Swapping residues on a nanobody that grips a strand and a helix

Target, a DUF2750 domain-containing protein from Exiguobacterium: MFINKEQSAEQAELFLETVLETGAVYGLSKFEQSGWTNCPSNQEESDVLLFFSSKSAAKALQTKEWADYHLIRLDLDLFMDGWLPNMIDDGLYCGLDWGPELVGLELDPENVLADLEGSHDSGAS
Starting binder, a nanobody of 113 residues: QVQLQESGGGLVQPGGSLRLSCAASGTIPIDSLLGWYRQAPGKERELVASILEGAGTAYAESVEGRFTISRDNVKNTLYLQMNSLKPEDTAMYYCRDGKSGSWGQGTQVTVSS

Folding the sequences together gives this model.
Amino acid sequence: MFINKEQSAEQAELFLETVLETGAVYGLSKFEQSGWTNCPSNQEESDVLLFFSSKSAAKALQTKEWADYHLIRLDLDLFMDGWLPNMIDDGLYCGLDWGPELVGLELDPENVLADLEGSHDSGAS
Amino acid sequence: QVQLQESGGGLVQPGGSLRLSCAASGTIPIDSLLGWYRQAPGKERELVASILEGAGTAYAESVEGRFTISRDNVKNTLYLQMNSLKPEDTAMYYCRDGKSGSWGQGTQVTVSS
Repeated sequence: MFINKEQSAEQAELFLETVLETGAVYGLSKFEQSGWTNCPSNQEESDVLLFFSSKSAAKALQTKEWADYHLIRLDLDLFMDGWLPNMIDDGLYCGLDWGPELVGLELDPENVLADLEGSHDSGAS
Repeated sequence: QVQLQESGGGLVQPGGSLRLSCAASGTIPIDSLLGWYRQAPGKERELVASILEGAGTAYAESVEGRFTISRDNVKNTLYLQMNSLKPEDTAMYYCRDGKSGSWGQGTQVTVSS
């Protein structure tokens, strides 16, 4: 197997800490919603959507087949309330802060959402 | 199905401002992810900005800090405030209701000296 579970778990934890602190999630998109950077899942016939905790992490993947993709900044609340629920409905997985070798944990968006909600105060207003 | 109509495009000099509006023919659900997209000649359509009521916004890096998306739920209208316009912003601009999948017909923005 080409997945280092300890390094991948540390990447996911750092992602969560970073986005809770900054309030922003980054990604790469070519056009329309269908153009978000993704990889085939190793677990089933589904896809892993890629998200990043920083602009530099996202830009590291702007090479080769993704060189013409555009950097998108999402508010953390939009990621939690818009993206993750739709991914749950569509059976998609999250790849958080994967490097250019595209190796990391394929995370359930339901679990990612639960982890963020446990630390994030979304009830203000 | 909701029908969408963009307006507010036009010809403007670099550094200028425009405000685009997208009026919906019916009530847009509050949980709809609404967005502005653009397509320049010879290019594919790209996301510019999106908004979900109560949750926040997304922006392409190329427009961050210059464009502001907003929604008026009473008027059932989506807006894109475009400041510090550049020639690279020249494109046909479309609004989209992500829940219904509906697109508007587009409004042209041309930034030229």

Every structure and every binding effect described here is computed, not measured in a laboratory. Binder residues are numbered straight along the chain shown, not by an antibody scheme.

The site on the target has two main parts. One is a strand running from His70 to Asp75; the other is the helical stretch just after it, with Leu78 and Asp81 facing the binder. In the starting model, the binder's second loop (CDR2) and the framework beside it do most of the work. Binder Thr57, Tyr59 and Glu61 pair backbone to backbone with target Asp75, Arg73 and Leu71. Binder Glu61 and Glu64 form salt bridges with target Lys59, Lys55 and Arg73. Binder Leu47 packs against target Ile72, and Leu52 against Leu78 and Asp81. Each trial below makes one swap in the best design so far.

Tighter or looser binding after L33I? Leu33 sits in the binder's first loop (CDR1) and only grazes target Leu78. Tighter, by a large predicted margin, so Ile33 is carried forward. It now packs on target Leu78 and Gly82, although binder Ala55 loses its backbone hydrogen bond with Leu78. The two side chains are equally greasy and equal in size, so the likely gain is a shape that meets the helix better.

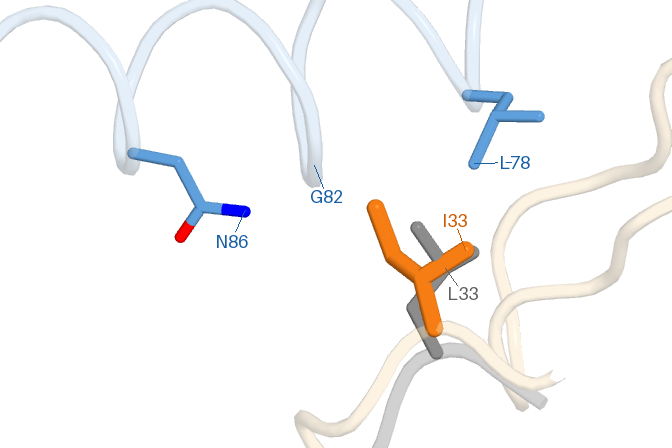
L33I in close-up, with the old side chain gray, the new one orange and target residues Leu78, Gly82 and Asn86 blue. The close-ups each come from a single predicted structure, whose polar contacts are dashed; the text goes by what most predictions agree on, which may be fewer bonds.

Is the I33Q variant a weaker or stronger partner for the target? Ile33 is the residue just seen packing on target Leu78 and Gly82. Weaker, it appears, and by a lot; Ile33 stays. The model finds no dependable placement for this variant, so its contacts can't be read. A polar side chain probably suits the greasy surface of Leu78 poorly.

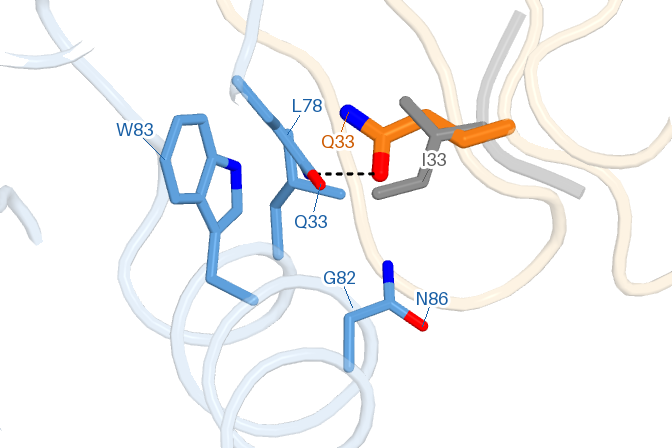
I33Q in close-up, with target residues Leu78, Gly82 and Asn86 among those drawn.

Does G56Y strengthen how the binder holds onto the target? Gly56, in CDR2, has no side chain and lies lightly against target Asp75 and Leu78. No, predicted binding gets much weaker, and Gly56 is kept. Again the modelled pose is too uncertain to interpret. Tyrosine's bulky ring may simply be too large for the space here.

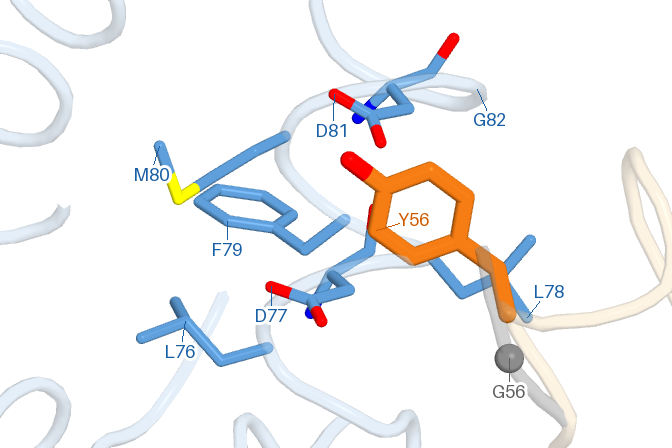
G56Y laid onto the earlier design's pose, with target residues Asp77, Leu78 and Asp81 among those drawn.

What happens to binding in the L52P variant? Leu52, also in CDR2, packs on target Leu78 and Asp81. It likely goes down, and steeply, so Leu52 remains. No trustworthy arrangement emerges from the model. Proline is smaller than leucine and stiffens the backbone, and either property could upset this loop.

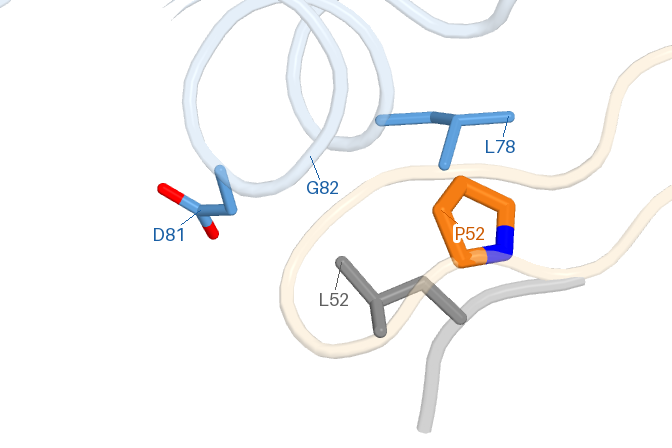
L52P laid onto the earlier design's pose, with target residues Leu78, Asp81 and Gly82.

Is the T57R variant predicted to bind the target more strongly? Thr57 holds target Asp75 through its backbone and also through a side-chain hydrogen bond. No, it appears comparable, and the best design so far keeps Thr57. The backbone bonds persist in Arg57 while the side-chain one disappears. That suggests the backbone matters more here than threonine's own hydroxyl.

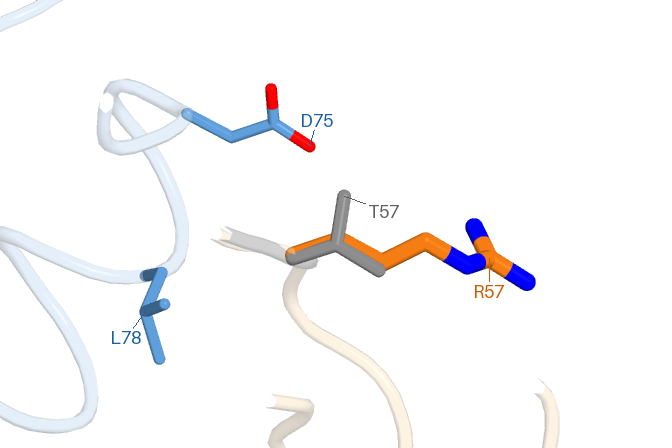
T57R in close-up, with target residues Asp75 and Leu78.

Does R96P cost us anything in binding to the target? Arg96, in the third loop (CDR3), makes only slight contact with Gln33 of the target. Yes, some predicted binding is lost, and Arg96 stays. Pro96 has no lasting contact with the target. So little was there to lose that the contacts don't really explain the drop.

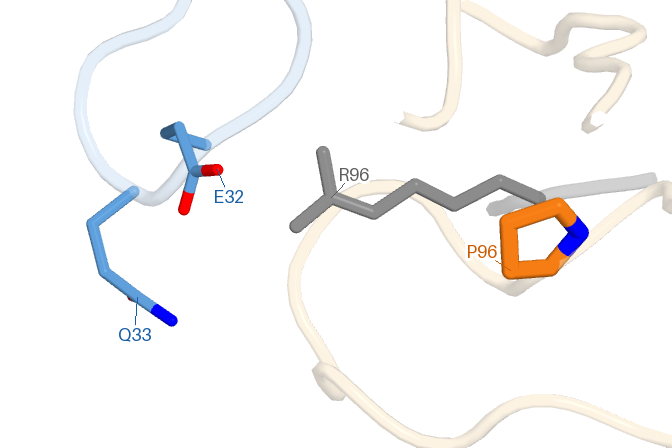
R96P in close-up, with target residues Glu32 and Gln33.

Tighter or looser binding after G56L? This returns to Gly56, which rests lightly near target Asp75 and Leu78. Looser, by a large predicted margin; the glycine is kept. The model can't place the variant with confidence. A greasy side chain gains nothing evident from the nearby acids, Asp77 and Asp81, which may be part of the trouble.

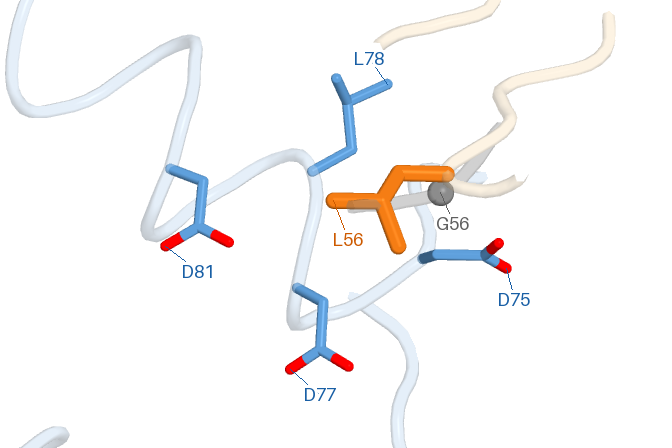
G56L in close-up, with target residues Asp75, Asp77, Leu78 and Asp81.

Is the I33V variant a weaker or stronger partner for the target? Ile33 packs on target Leu78 and Gly82, and valine is the same kind of side chain, one carbon shorter. Weaker, it appears, and far weaker, so isoleucine holds its place. Val33 keeps no steady contact with the target, probably because it is too short to fill the gap.

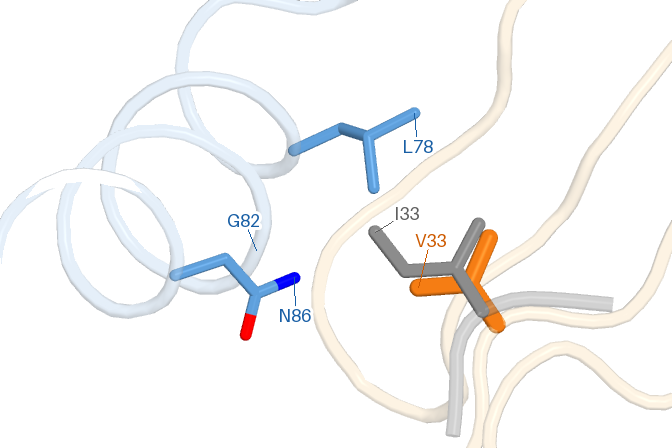
I33V in close-up, with target residues Leu78, Gly82 and Asn86.

Does A58E strengthen how the binder holds onto the target? Ala58, in CDR2, packs its small side chain on target Leu74. No, predicted binding gets much weaker, and Ala58 stays. The variant has no reliable modelled pose. A larger, charged side chain is likely a poor match for a leucine, and Asp75 next door carries the same negative charge.

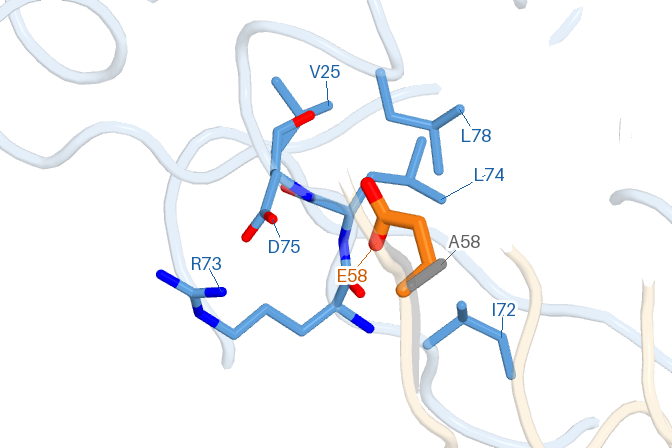
A58E laid onto the earlier design's pose, with target residues Leu74, Asp75 and Leu78 among those drawn.

What happens to binding in the G56T variant? Gly56 still has only its light touch on target Asp75 and Leu78, and threonine is a modest addition. It likely goes down, again by a lot, and the glycine remains. The pose is uncertain once more. Since threonine is small, bulk alone is a doubtful explanation for the failures at this position.

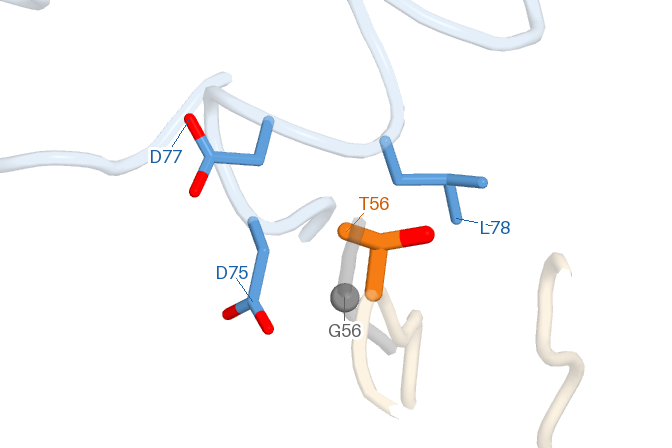
G56T in close-up, with target residues Asp75, Asp77 and Leu78.

Is the T57G variant predicted to bind the target more strongly? Thr57 has the backbone bonds and the side-chain hydrogen bond to target Asp75. No, it appears to bind far more weakly, and Thr57 is retained. The backbone bonds survive, and binder Arg96 even gains a salt bridge with target Glu32, but binder Ile33 no longer packs on Leu78. Arg57 lost the same side-chain bond at little cost, so that loss can't be the whole story; glycine's extra flexibility may contribute.

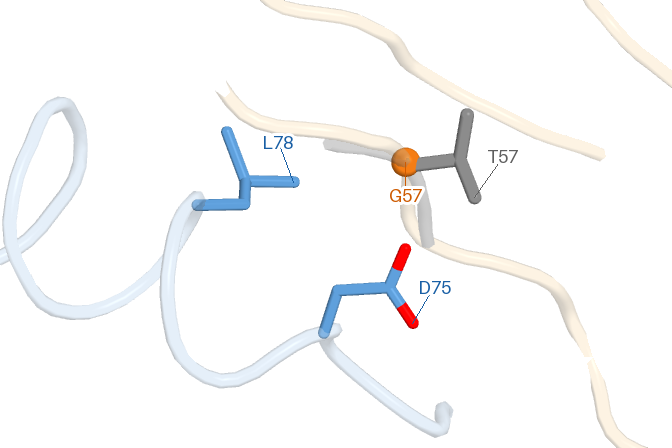
T57G in close-up, with target residues Asp75 and Leu78.

Does G98N cost us anything in binding to the target? Gly98, in CDR3, has no steady contact with the target. No real cost; predicted binding roughly holds, but with no gain the swap isn't carried forward. Asn98 just reaches target Asn86, while binder Ile33 loses its packing on Leu78. One small contact gained and one lost may roughly cancel.

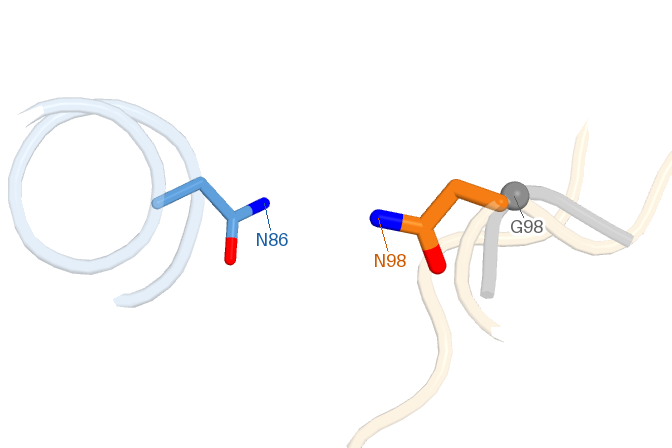
G98N in close-up, with target residue Asn86.

Tighter or looser binding after G56K? Gly56 lies lightly by target Asp75 and Leu78, with Asp77 and Asp81 close at hand. Tighter, by a plain predicted margin, so Lys56 joins Ile33 in the best design so far. Lys56 forms a salt bridge with target Asp81 and packs on Asp77 and Leu78. Binder Leu52 and Ala55 give up some packing in exchange. Positive charge meeting an acidic patch is the likely reason.

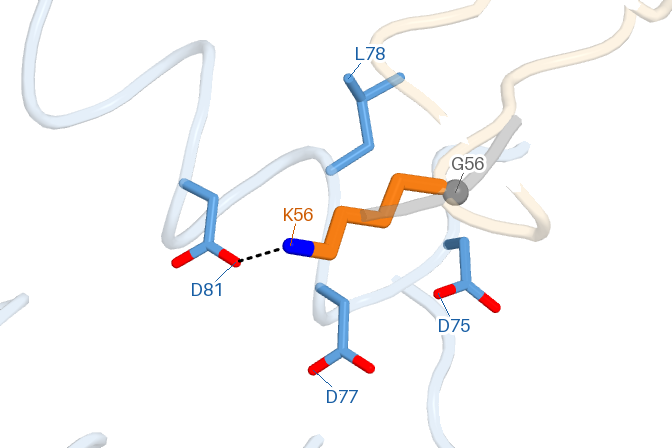
G56K in close-up, with target residues Asp75, Asp77, Leu78 and Asp81.

Is the I33L variant a weaker or stronger partner for the target? With Lys56 now in place, this puts back the original leucine where Ile33 packs on target Leu78 and Gly82. Weaker, it appears, so Ile33 stays. Leu33 merely grazes Leu78, even though binder Leu52 regains packing there and binder Glu64 gains a salt bridge with target Lys55. Shape, rather than greasiness, again seems to separate the two.

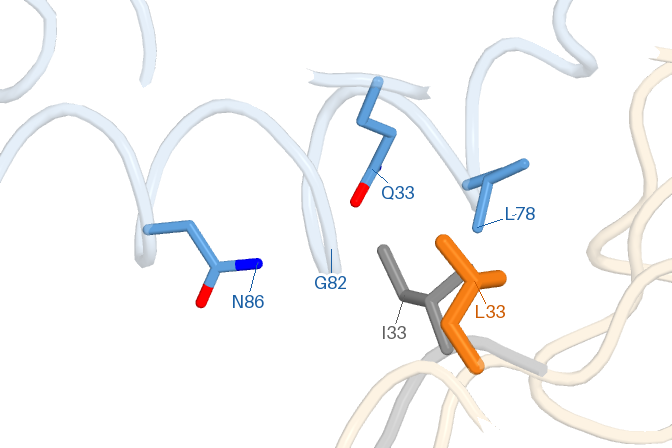
I33L in close-up, with target residues Leu78, Gly82 and Asn86 among those drawn.

Does I33V strengthen how the binder holds onto the target? The swap has been seen before, but this time Lys56 is present; Ile33 still packs on target Leu78 and Gly82. No, predicted binding gets much weaker, and Ile33 is kept. Val33 again finds no lasting contact, and renewed packing of binder Leu52 on Leu78 doesn't make up for it. The shorter side chain remains the likely culprit.

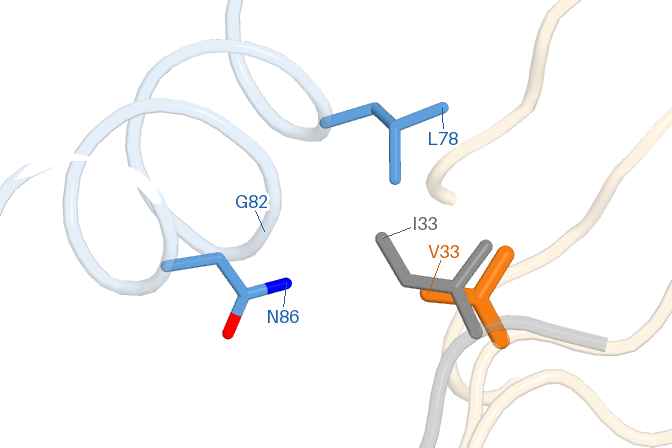
I33V in close-up on the Lys56 design, with target residues Leu78, Gly82 and Asn86.

What happens to binding in the A55D variant? Ala55, in CDR2, now only brushes target Asp75. It likely stays put, and Ala55 is kept. Asp55 touches Asp75 just as lightly, and binder Tyr37 gains packing on target Phe31. Two negative charges might be expected to repel, but the contact is perhaps too slight for that to matter.

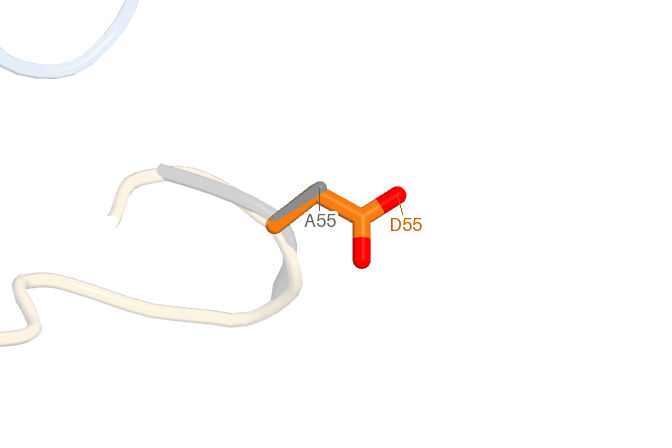
A55D in close-up, where no target residue lies close enough to be drawn.

Is the L52Y variant predicted to bind the target more strongly? Leu52 packs on target Asp81 in the current design. No, it appears to bind far more weakly, and Leu52 stays. The model offers no settled pose to read. Tyrosine is larger and aromatic, and probably doesn't fit where leucine does.

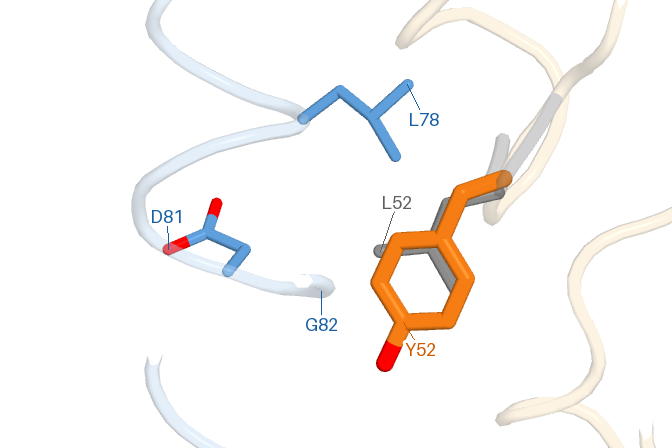
L52Y in close-up, with target residues Leu78, Asp81 and Gly82.

Does L52I cost us anything in binding to the target? Isoleucine matches Leu52 in size and greasiness, and differs only in where it branches. Yes, much of the predicted binding is lost, and Leu52 remains. With no confident placement, the contacts can't say why, though the change of shape is the natural suspect.

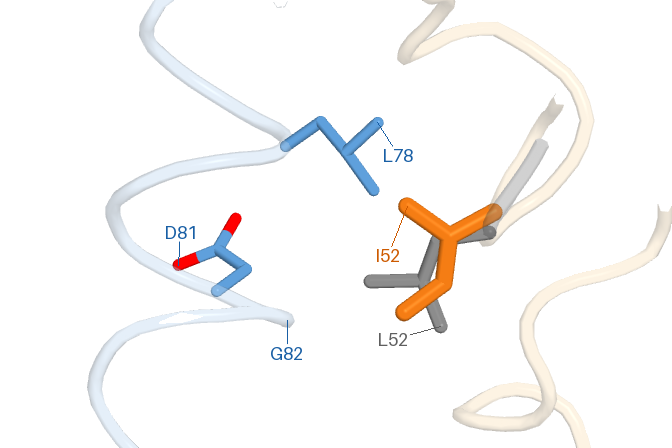
L52I in close-up, with target residues Leu78, Asp81 and Gly82.

That was the last trial. The overall best is the starting binder with L33I/G56K, predicted to bind far more strongly than the start.

Final design: QVQLQESGGGLVQPGGSLRLSCAASGTIPIDSILGWYRQAPGKERELVASILEGAKTAYAESVEGRFTISRDNVKNTLYLQMNSLKPEDTAMYYCRDGKSGSWGQGTQVTVSS

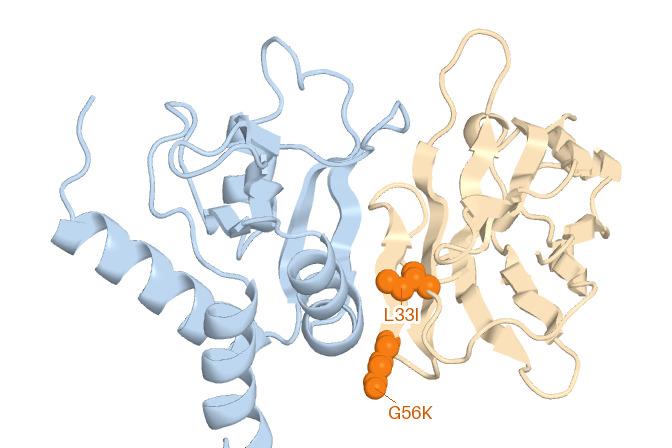
The whole final complex, with the target pale blue, the binder pale orange and the side chains that differ from the start shown as orange spheres.

What do the predictions favor in a binder for this target? At position 33, they favor isoleucine, packed on target Leu78 and Gly82; leucine, valine and glutamine all come out weaker. At position 56, they favor lysine, which can pair with target Asp81 beside Asp77. Tyrosine, leucine and threonine all do worse there than the original glycine, so it seems to be the positive charge that pays, not merely filling the space. Arginine wasn't tried.

Position 52 wants leucine: proline, tyrosine and isoleucine all fall far short. Position 58 seems to want something small and uncharged against target Leu74, though only glutamate was tested. At position 57, the backbone bonds to target Asp75 are worth keeping, but they aren't enough by themselves, since glycine keeps them and still fares badly. Threonine and arginine look about equal.

Around these, the final model keeps the backbone pairing of binder Tyr59 and Glu61 with the target strand, the packing of Leu47 on Ile72, and the salt bridges from Glu44, Glu61 and Glu64 to the target's lysines and Arg73. None of these was tested by a swap, so leaving them alone is the cautious choice. CDR3 contributes little direct contact, yet R96P still costs something, so it shouldn't be treated as free to change. Above all, avoid polar or undersized side chains against Leu78, and avoid assuming that a similar residue will do: on this surface, small changes of shape are predicted to matter a great deal.